# Reading the interface of a minibinder against MIEN1

The starting design is a helical minibinder of 93 residues that lays its second and third helices against migration and invasion enhancer 1 (MIEN1).

Target sequence: MPSKIEVEYCGTCGHKAQFDELAEKLKEKIPDVELSGREGRRGSFEVTLNDTLVHSKLQTLAFPDYDDVVLAAKEADEGKPPRTKLKQQTITSCIIS

Starting design: SEAERLRRELERLMRNFERDFRRLVRENPKLSRETILRFMAHMAEMRRDMRKHVREARRKGMSAREVDKTIEDTRALMRAAMRFLMRNIRAQQ

Co-folded model of the target and the binder:
């Protein structure tokens, strides 16, 4: 069965850009992924994999590592134990410029 | 106007939020640089978000109720960010 990934994100924060980046990577690596995104709470970027919350920007103040989202979805497709946490993007790579 | 009320209230909330952040950092020297930088990046995102809300209020108009909701949502976002900071303070004790 294909993995289901749902993302709630803050539209007014501009987080649709991050959702679009994640979506592009997910579709490239997992073409049959069931992916949906919706605008929701301000400050949000909340990733649910197969009905389990695996990343919360509201709690961590971080975006998830996109490669780890892909890995977690592939692990779920293989029947591996479900993830409850994803790696986070490093802050130094985001704000140094 | 309601847009101007929103701007003034959001600016007041942001000043208070930044003051509280600075105090907590000063009081907790063991906080990691990563935690501090992550919180500062979040504050920058909040400032951009606030500017967009004020801009939208000026363009389309907002009722007093809509402004009140925007302010309350901002407070809730600030409380969530402070919970993040407090968790990190406790973890470094």

At one end of the interface, the binder's Asp49, His53, Thr70, Thr74 and Leu77 surround Arg42, on a target loop. In the middle, the binder's Glu45 forms a salt bridge with target Lys57, while its Arg38, His42 and Phe84 gather around target Leu61. At the other end, the binder's Leu37 and Arg38 meet target Ile91.

Every structure here is computed, and every outcome comes from comparing predicted interfaces rather than from measurement. Each design is built on the best one so far, called the working design. Residues belong to the binder unless marked as the target's.

## Beside target Thr12 and Arg42

H53W/D73Y introduces two large aromatic side chains. His53 rests against target Thr12 and Arg42, and Asp73 only grazes that arginine. The pair is predicted to be severely damaging and is dropped. Both new rings lie against target Arg42, but Asp49 loses its salt bridge to it and its hydrogen bond to target Thr12. The bulk may disrupt this polar network, though neither mutation can be blamed alone.

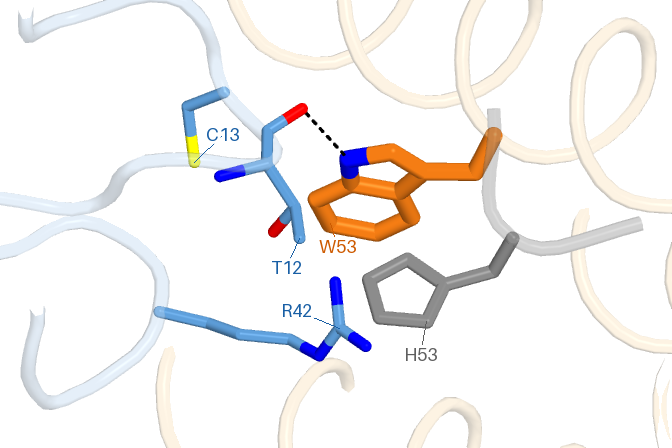
H53W beside target Thr12, Cys13 and Arg42, with the old side chain in gray, the new one in orange and target residues in blue. Here and below, any dashes link polar atoms that lie close in one sampled model; the text goes by what most predictions agree on, which may be fewer bonds.

K52Q removes the charge from a lysine that brushes target Thr12 and Gly14. The change is predicted to be tolerated, without benefit, so the working design stands. Gln52 and Asp49 both settle against target Thr12, and the lysine's charge seems to matter little.

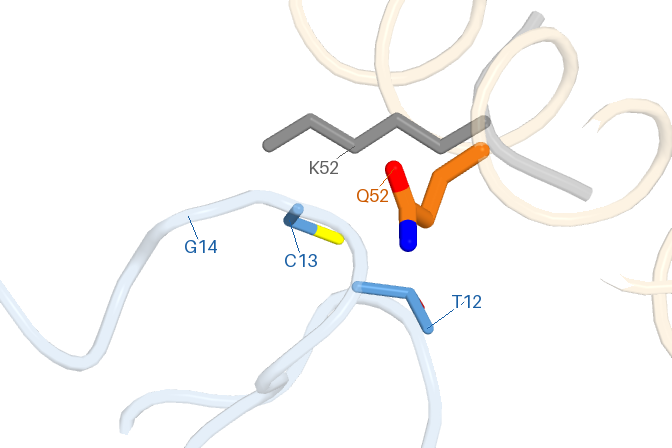
K52Q with target Thr12, Cys13 and Gly14.

## Helix 2 along target Ile91 and Leu61

L37A trims a leucine that leans on target Ile91. Expected binding is about the same, and the mutation is not kept. Alanine still reaches that isoleucine, which may be why the longer side chain is dispensable.

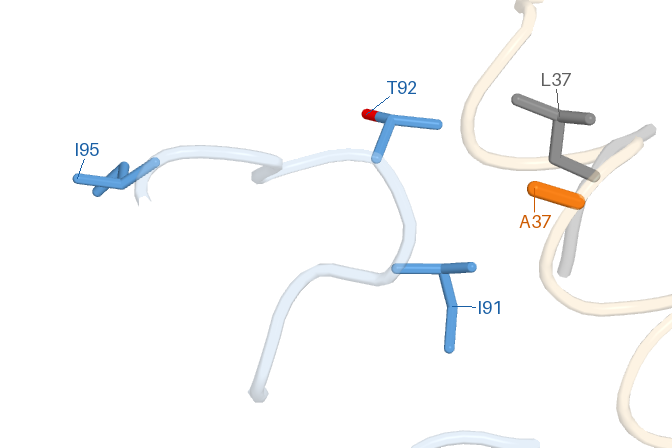
L37A near target Ile91, Thr92 and Ile95.

F39I replaces a ring that has only glancing contact with target Leu61. It is predicted to be tolerated, and Phe39 stays. Isoleucine is just as marginal a partner, suggesting a peripheral position. New contacts from Arg33 and Leu37 to target Thr92 bring no clear gain.

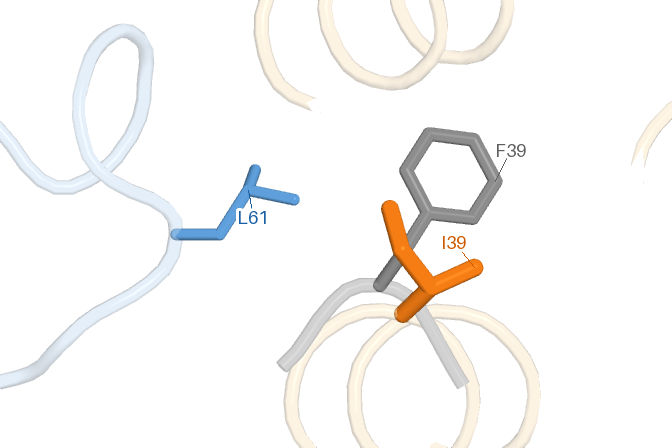
F39I next to target Leu61.

R38I puts a branched hydrophobic residue in place of an arginine lying across target Leu61, Ala62 and Ile91. This design is expected to be a weaker binder and is set aside. Of those partners, Ile38 retains only target Ile91, and farther along the helix Asp49 loses its hydrogen bond to target Thr12. Isoleucine probably lacks the reach to span this patch.

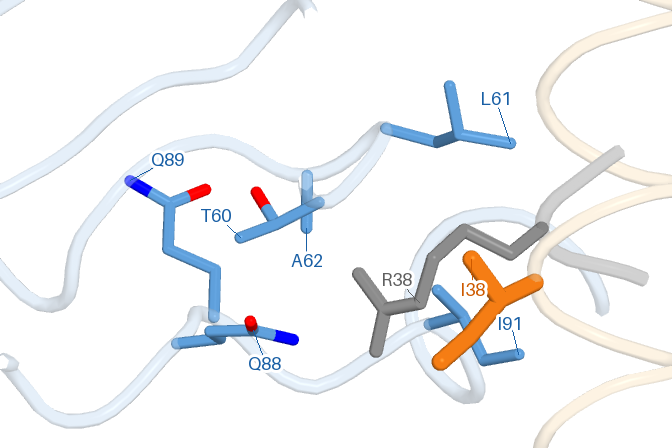
R38I among target Thr60, Leu61, Ala62, Gln88, Gln89 and Ile91.

H42N swaps a histidine resting on target Leu61 for a smaller amide. The mutation is predicted to be advantageous and joins the working design. Asn42 keeps the leucine contact, and Glu45, a turn away, gains a hydrogen bond to target His15. The smaller side chain may let this stretch of helix seat better, although that bond also appears with H53W/D73Y and R38I and cannot guarantee a gain.

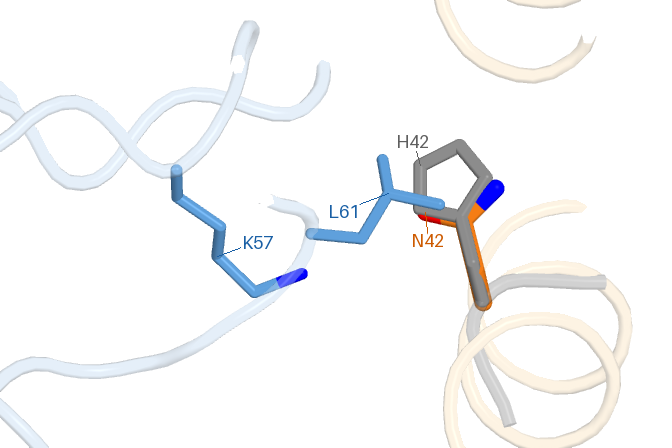
H42N with target Lys57 and Leu61.

## Helix 3 facing target Arg42 and Gln59

T70K alters a threonine whose backbone hydrogen-bonds to target Arg42. A much weaker binder is expected, and Thr70 is retained. The binder can no longer be placed reliably on the target, so there are no new contacts to interpret. Repulsion between lysine and the target's arginine is a plausible cause.

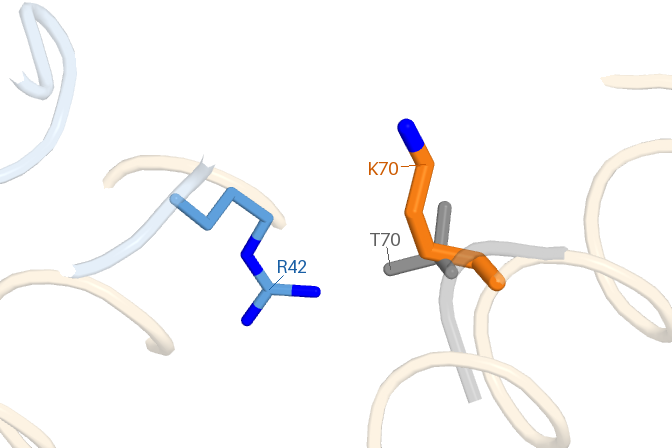
T70K, laid onto the earlier design's pose, beside target Arg42.

R87N shortens an arginine that hydrogen-bonds to the backbone of target Gln59. This is predicted to be tolerated, leaving the working design unchanged. Asn87 makes no lasting contact with the target, so the original bond probably contributes little.

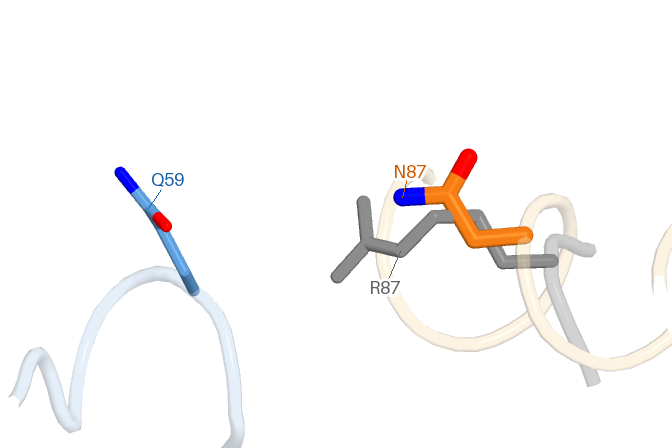
R87N near target Gln59.

L77Y exchanges a leucine lying against target Arg42 for an aromatic ring with a hydroxyl. The result is expected to be a stronger binder, and the working design becomes H42N/L77Y. Tyr77 covers target Cys13 and Gly43 as well as the arginine. Farther off, Glu34 gains a hydrogen bond to the backbone of target Ile91, and Arg38 bonds to the target's Gln88 and Thr60 backbone. The ring likely fills space that leucine leaves open, perhaps adjusting how the whole binder sits.

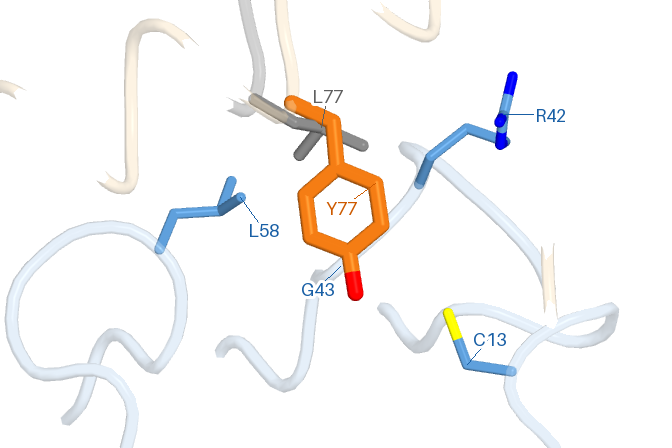
L77Y among target Cys13, Arg42, Gly43 and Leu58.

## The target loops carrying Arg42 and Leu61

H53T/T74F changes two residues that hydrogen-bond to target Arg42, with His53 also lying against it and target Thr12. Together they are predicted to be tolerated, and neither is carried forward. Thr53 still bonds to the arginine, while Phe74 trades its predecessor's bond for packing. These positions appear adaptable, though one mutation could be offsetting the other.

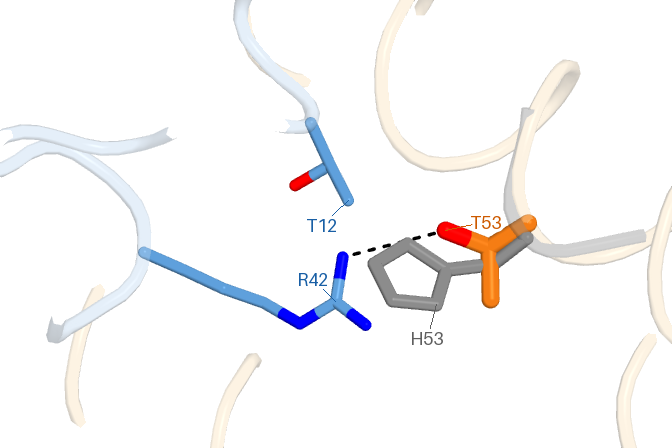
H53T with target Thr12 and Arg42.

R38V substitutes a short hydrophobic side chain for the arginine, which now touches target Ala62 and bonds to the target's Gln88 and Thr60 backbone. It is predicted to be damaging, so Arg38 remains. Valine contacts target Leu61 and Ile91, but the arginine's hydrogen bonds vanish and Glu34 lets go of target Ile91. As with isoleucine, nonpolar contact seems a poor replacement for length and a polar tip.

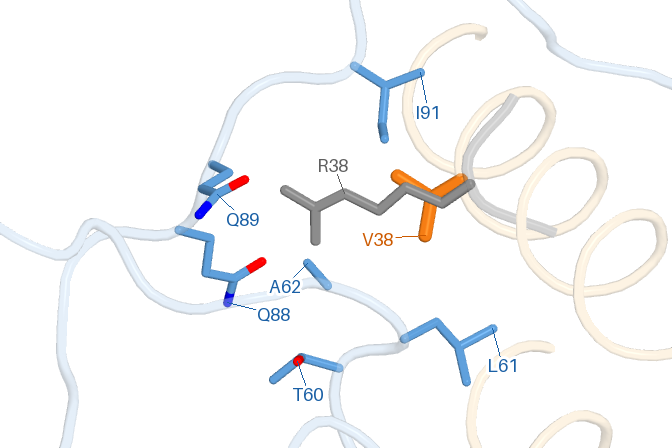
R38V among target Thr60, Leu61, Ala62, Gln88, Gln89 and Ile91.

Y77T keeps a hydroxyl but removes the ring that spans target Cys13, Arg42 and Gly43. This design is expected to be a far weaker binder and is discarded. Thr77 makes only a hydrogen bond to the backbone of target Arg42. Taken with the leucine comparison, this suggests that the position rewards broad surface coverage, which a hydroxyl alone cannot supply.

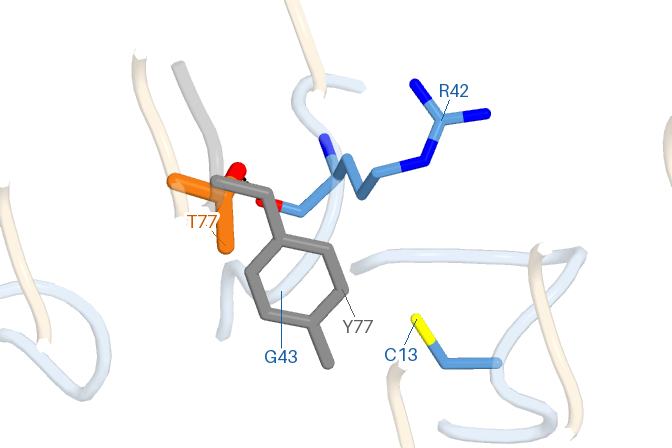
Y77T beside target Cys13, Arg42 and Gly43.

N28H/T70H places histidines at Asn28, a loop residue with no stable target contact, and at Thr70, whose backbone bonds to target Arg42. The combination is predicted to be advantageous, and both mutations enter the working design. His70 keeps the backbone bond and adds one from its side chain to the same arginine, while His28 stays off the target. Asn42 also gains hydrogen bonds to the target's Lys57 and Leu61 backbone.

His70 looks the likelier contributor, but no design separates the two. Unlike lysine, histidine is mostly neutral and can accept a hydrogen bond from arginine, which could explain their different fates.

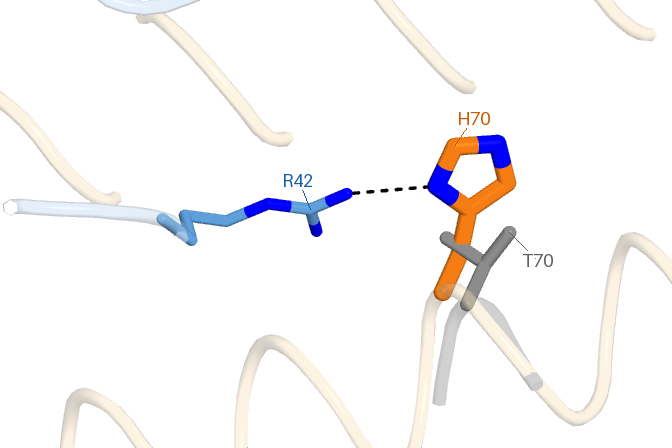
T70H next to target Arg42.

## Around target Leu61 and Ile91

F84S puts a small polar residue where a ring lies over target Thr60 and Leu61. Little change in binding is expected, and Phe84 stays. Serine still touches target Leu61 and adds a hydrogen bond to the backbone of target Gln59, which may make up for the lost surface.

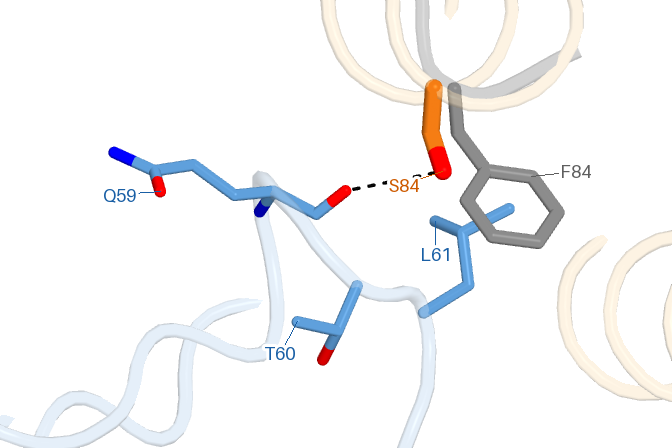
F84S with target Gln59, Thr60 and Leu61.

R38Y brings in an aromatic ring for the arginine, which by now runs along target Leu61, Ala62, Gln88 and Ile91. It also hydrogen-bonds to that glutamine and to the backbones of target Thr60 and Gln89. The mutation is predicted to be highly damaging and is rejected. No dependable arrangement of the complex emerges, so contacts cannot explain the result. A rigid ring presumably cannot follow arginine's flexible path or reproduce its bonds.

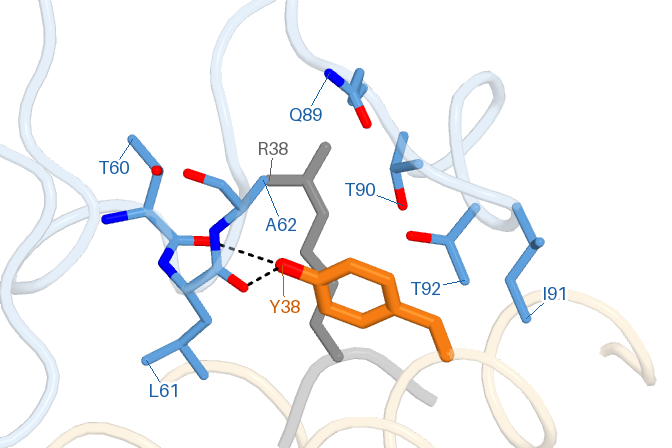
R38Y near target Thr60, Leu61, Ala62 and Gln89 through Thr92.

A81G removes a methyl group that sits against target Leu61. Here a weaker binder is expected, and alanine is kept. Glycine hardly reaches the leucine, and Glu34 and Arg38 lose their bonds to the backbones of target Ile91 and Thr60, respectively. Both the lost packing and glycine's tendency to loosen helices may contribute.

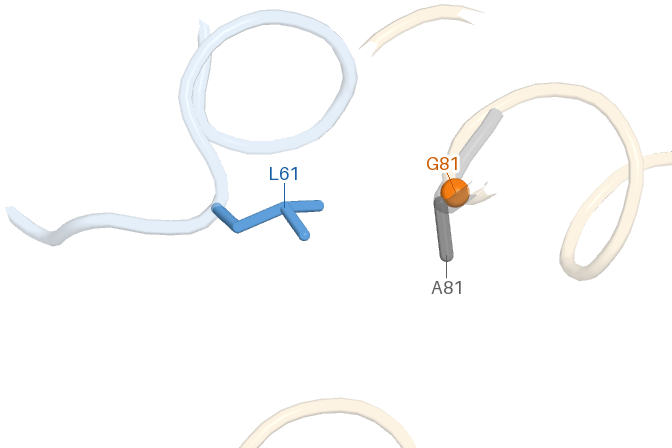
A81G beside target Leu61.

A41L enlarges an alanine that just skims target Ile91. It is predicted to be tolerated but offers no advantage, and is not adopted. Leucine makes fuller contact with the isoleucine, so extra hydrophobic packing here apparently adds little.

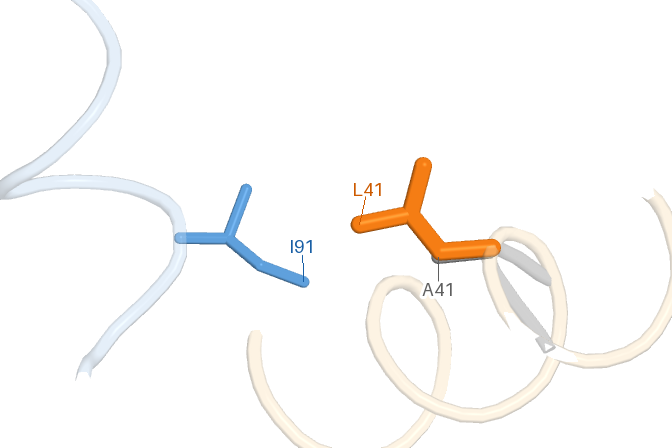
A41L next to target Ile91.

## What MIEN1 wants from a binder

The best design overall is N28H/H42N/T70H/L77Y. It has a confidently modelled interface and is expected to be a much stronger binder than the starting design.

Final design: SEAERLRRELERLMRNFERDFRRLVREHPKLSRETILRFMANMAEMRRDMRKHVREARRKGMSAREVDKHIEDTRAYMRAAMRFLMRNIRAQQ

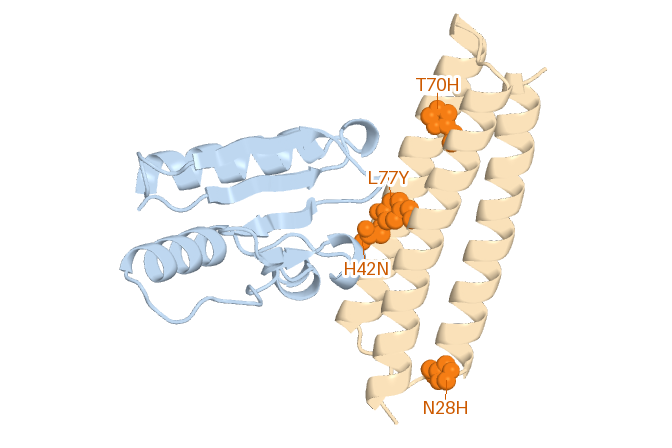
The final complex, with the target in pale blue, the binder in pale orange and side chains that differ from the start as orange spheres.

Around target Arg42, the predictions favor acidic and neutral polar partners. In the final model, Asp49 and Asp73 form salt bridges with it, and His53, His70 and Thr74 supply hydrogen bonds. Position 77 does best with a broad ring: Tyr77 lies over target Arg42 and Gly43 and bonds to target Lys57.

Across the middle, they favor a compact amide at binder position 42 and alanine over glycine at 81, both against target Leu61. Glu45 links target His15 and Lys57, though no mutation tests its importance. Binder position 38 calls for arginine, whose long chain and hydrogen-bonding tip bridge the target's Thr60 to Ala62 stretch and its Gln88 to Ile91 stretch.

Binder positions 37, 39, 41, 52, 84 and 87 accept the substitutions tried with little predicted effect, as do 53 and 74 when changed together to threonine and phenylalanine. The predictions argue against isoleucine, valine and especially tyrosine at 38, lysine at 70, threonine at 77, glycine at 81, and large aromatics at 53 and 73 together.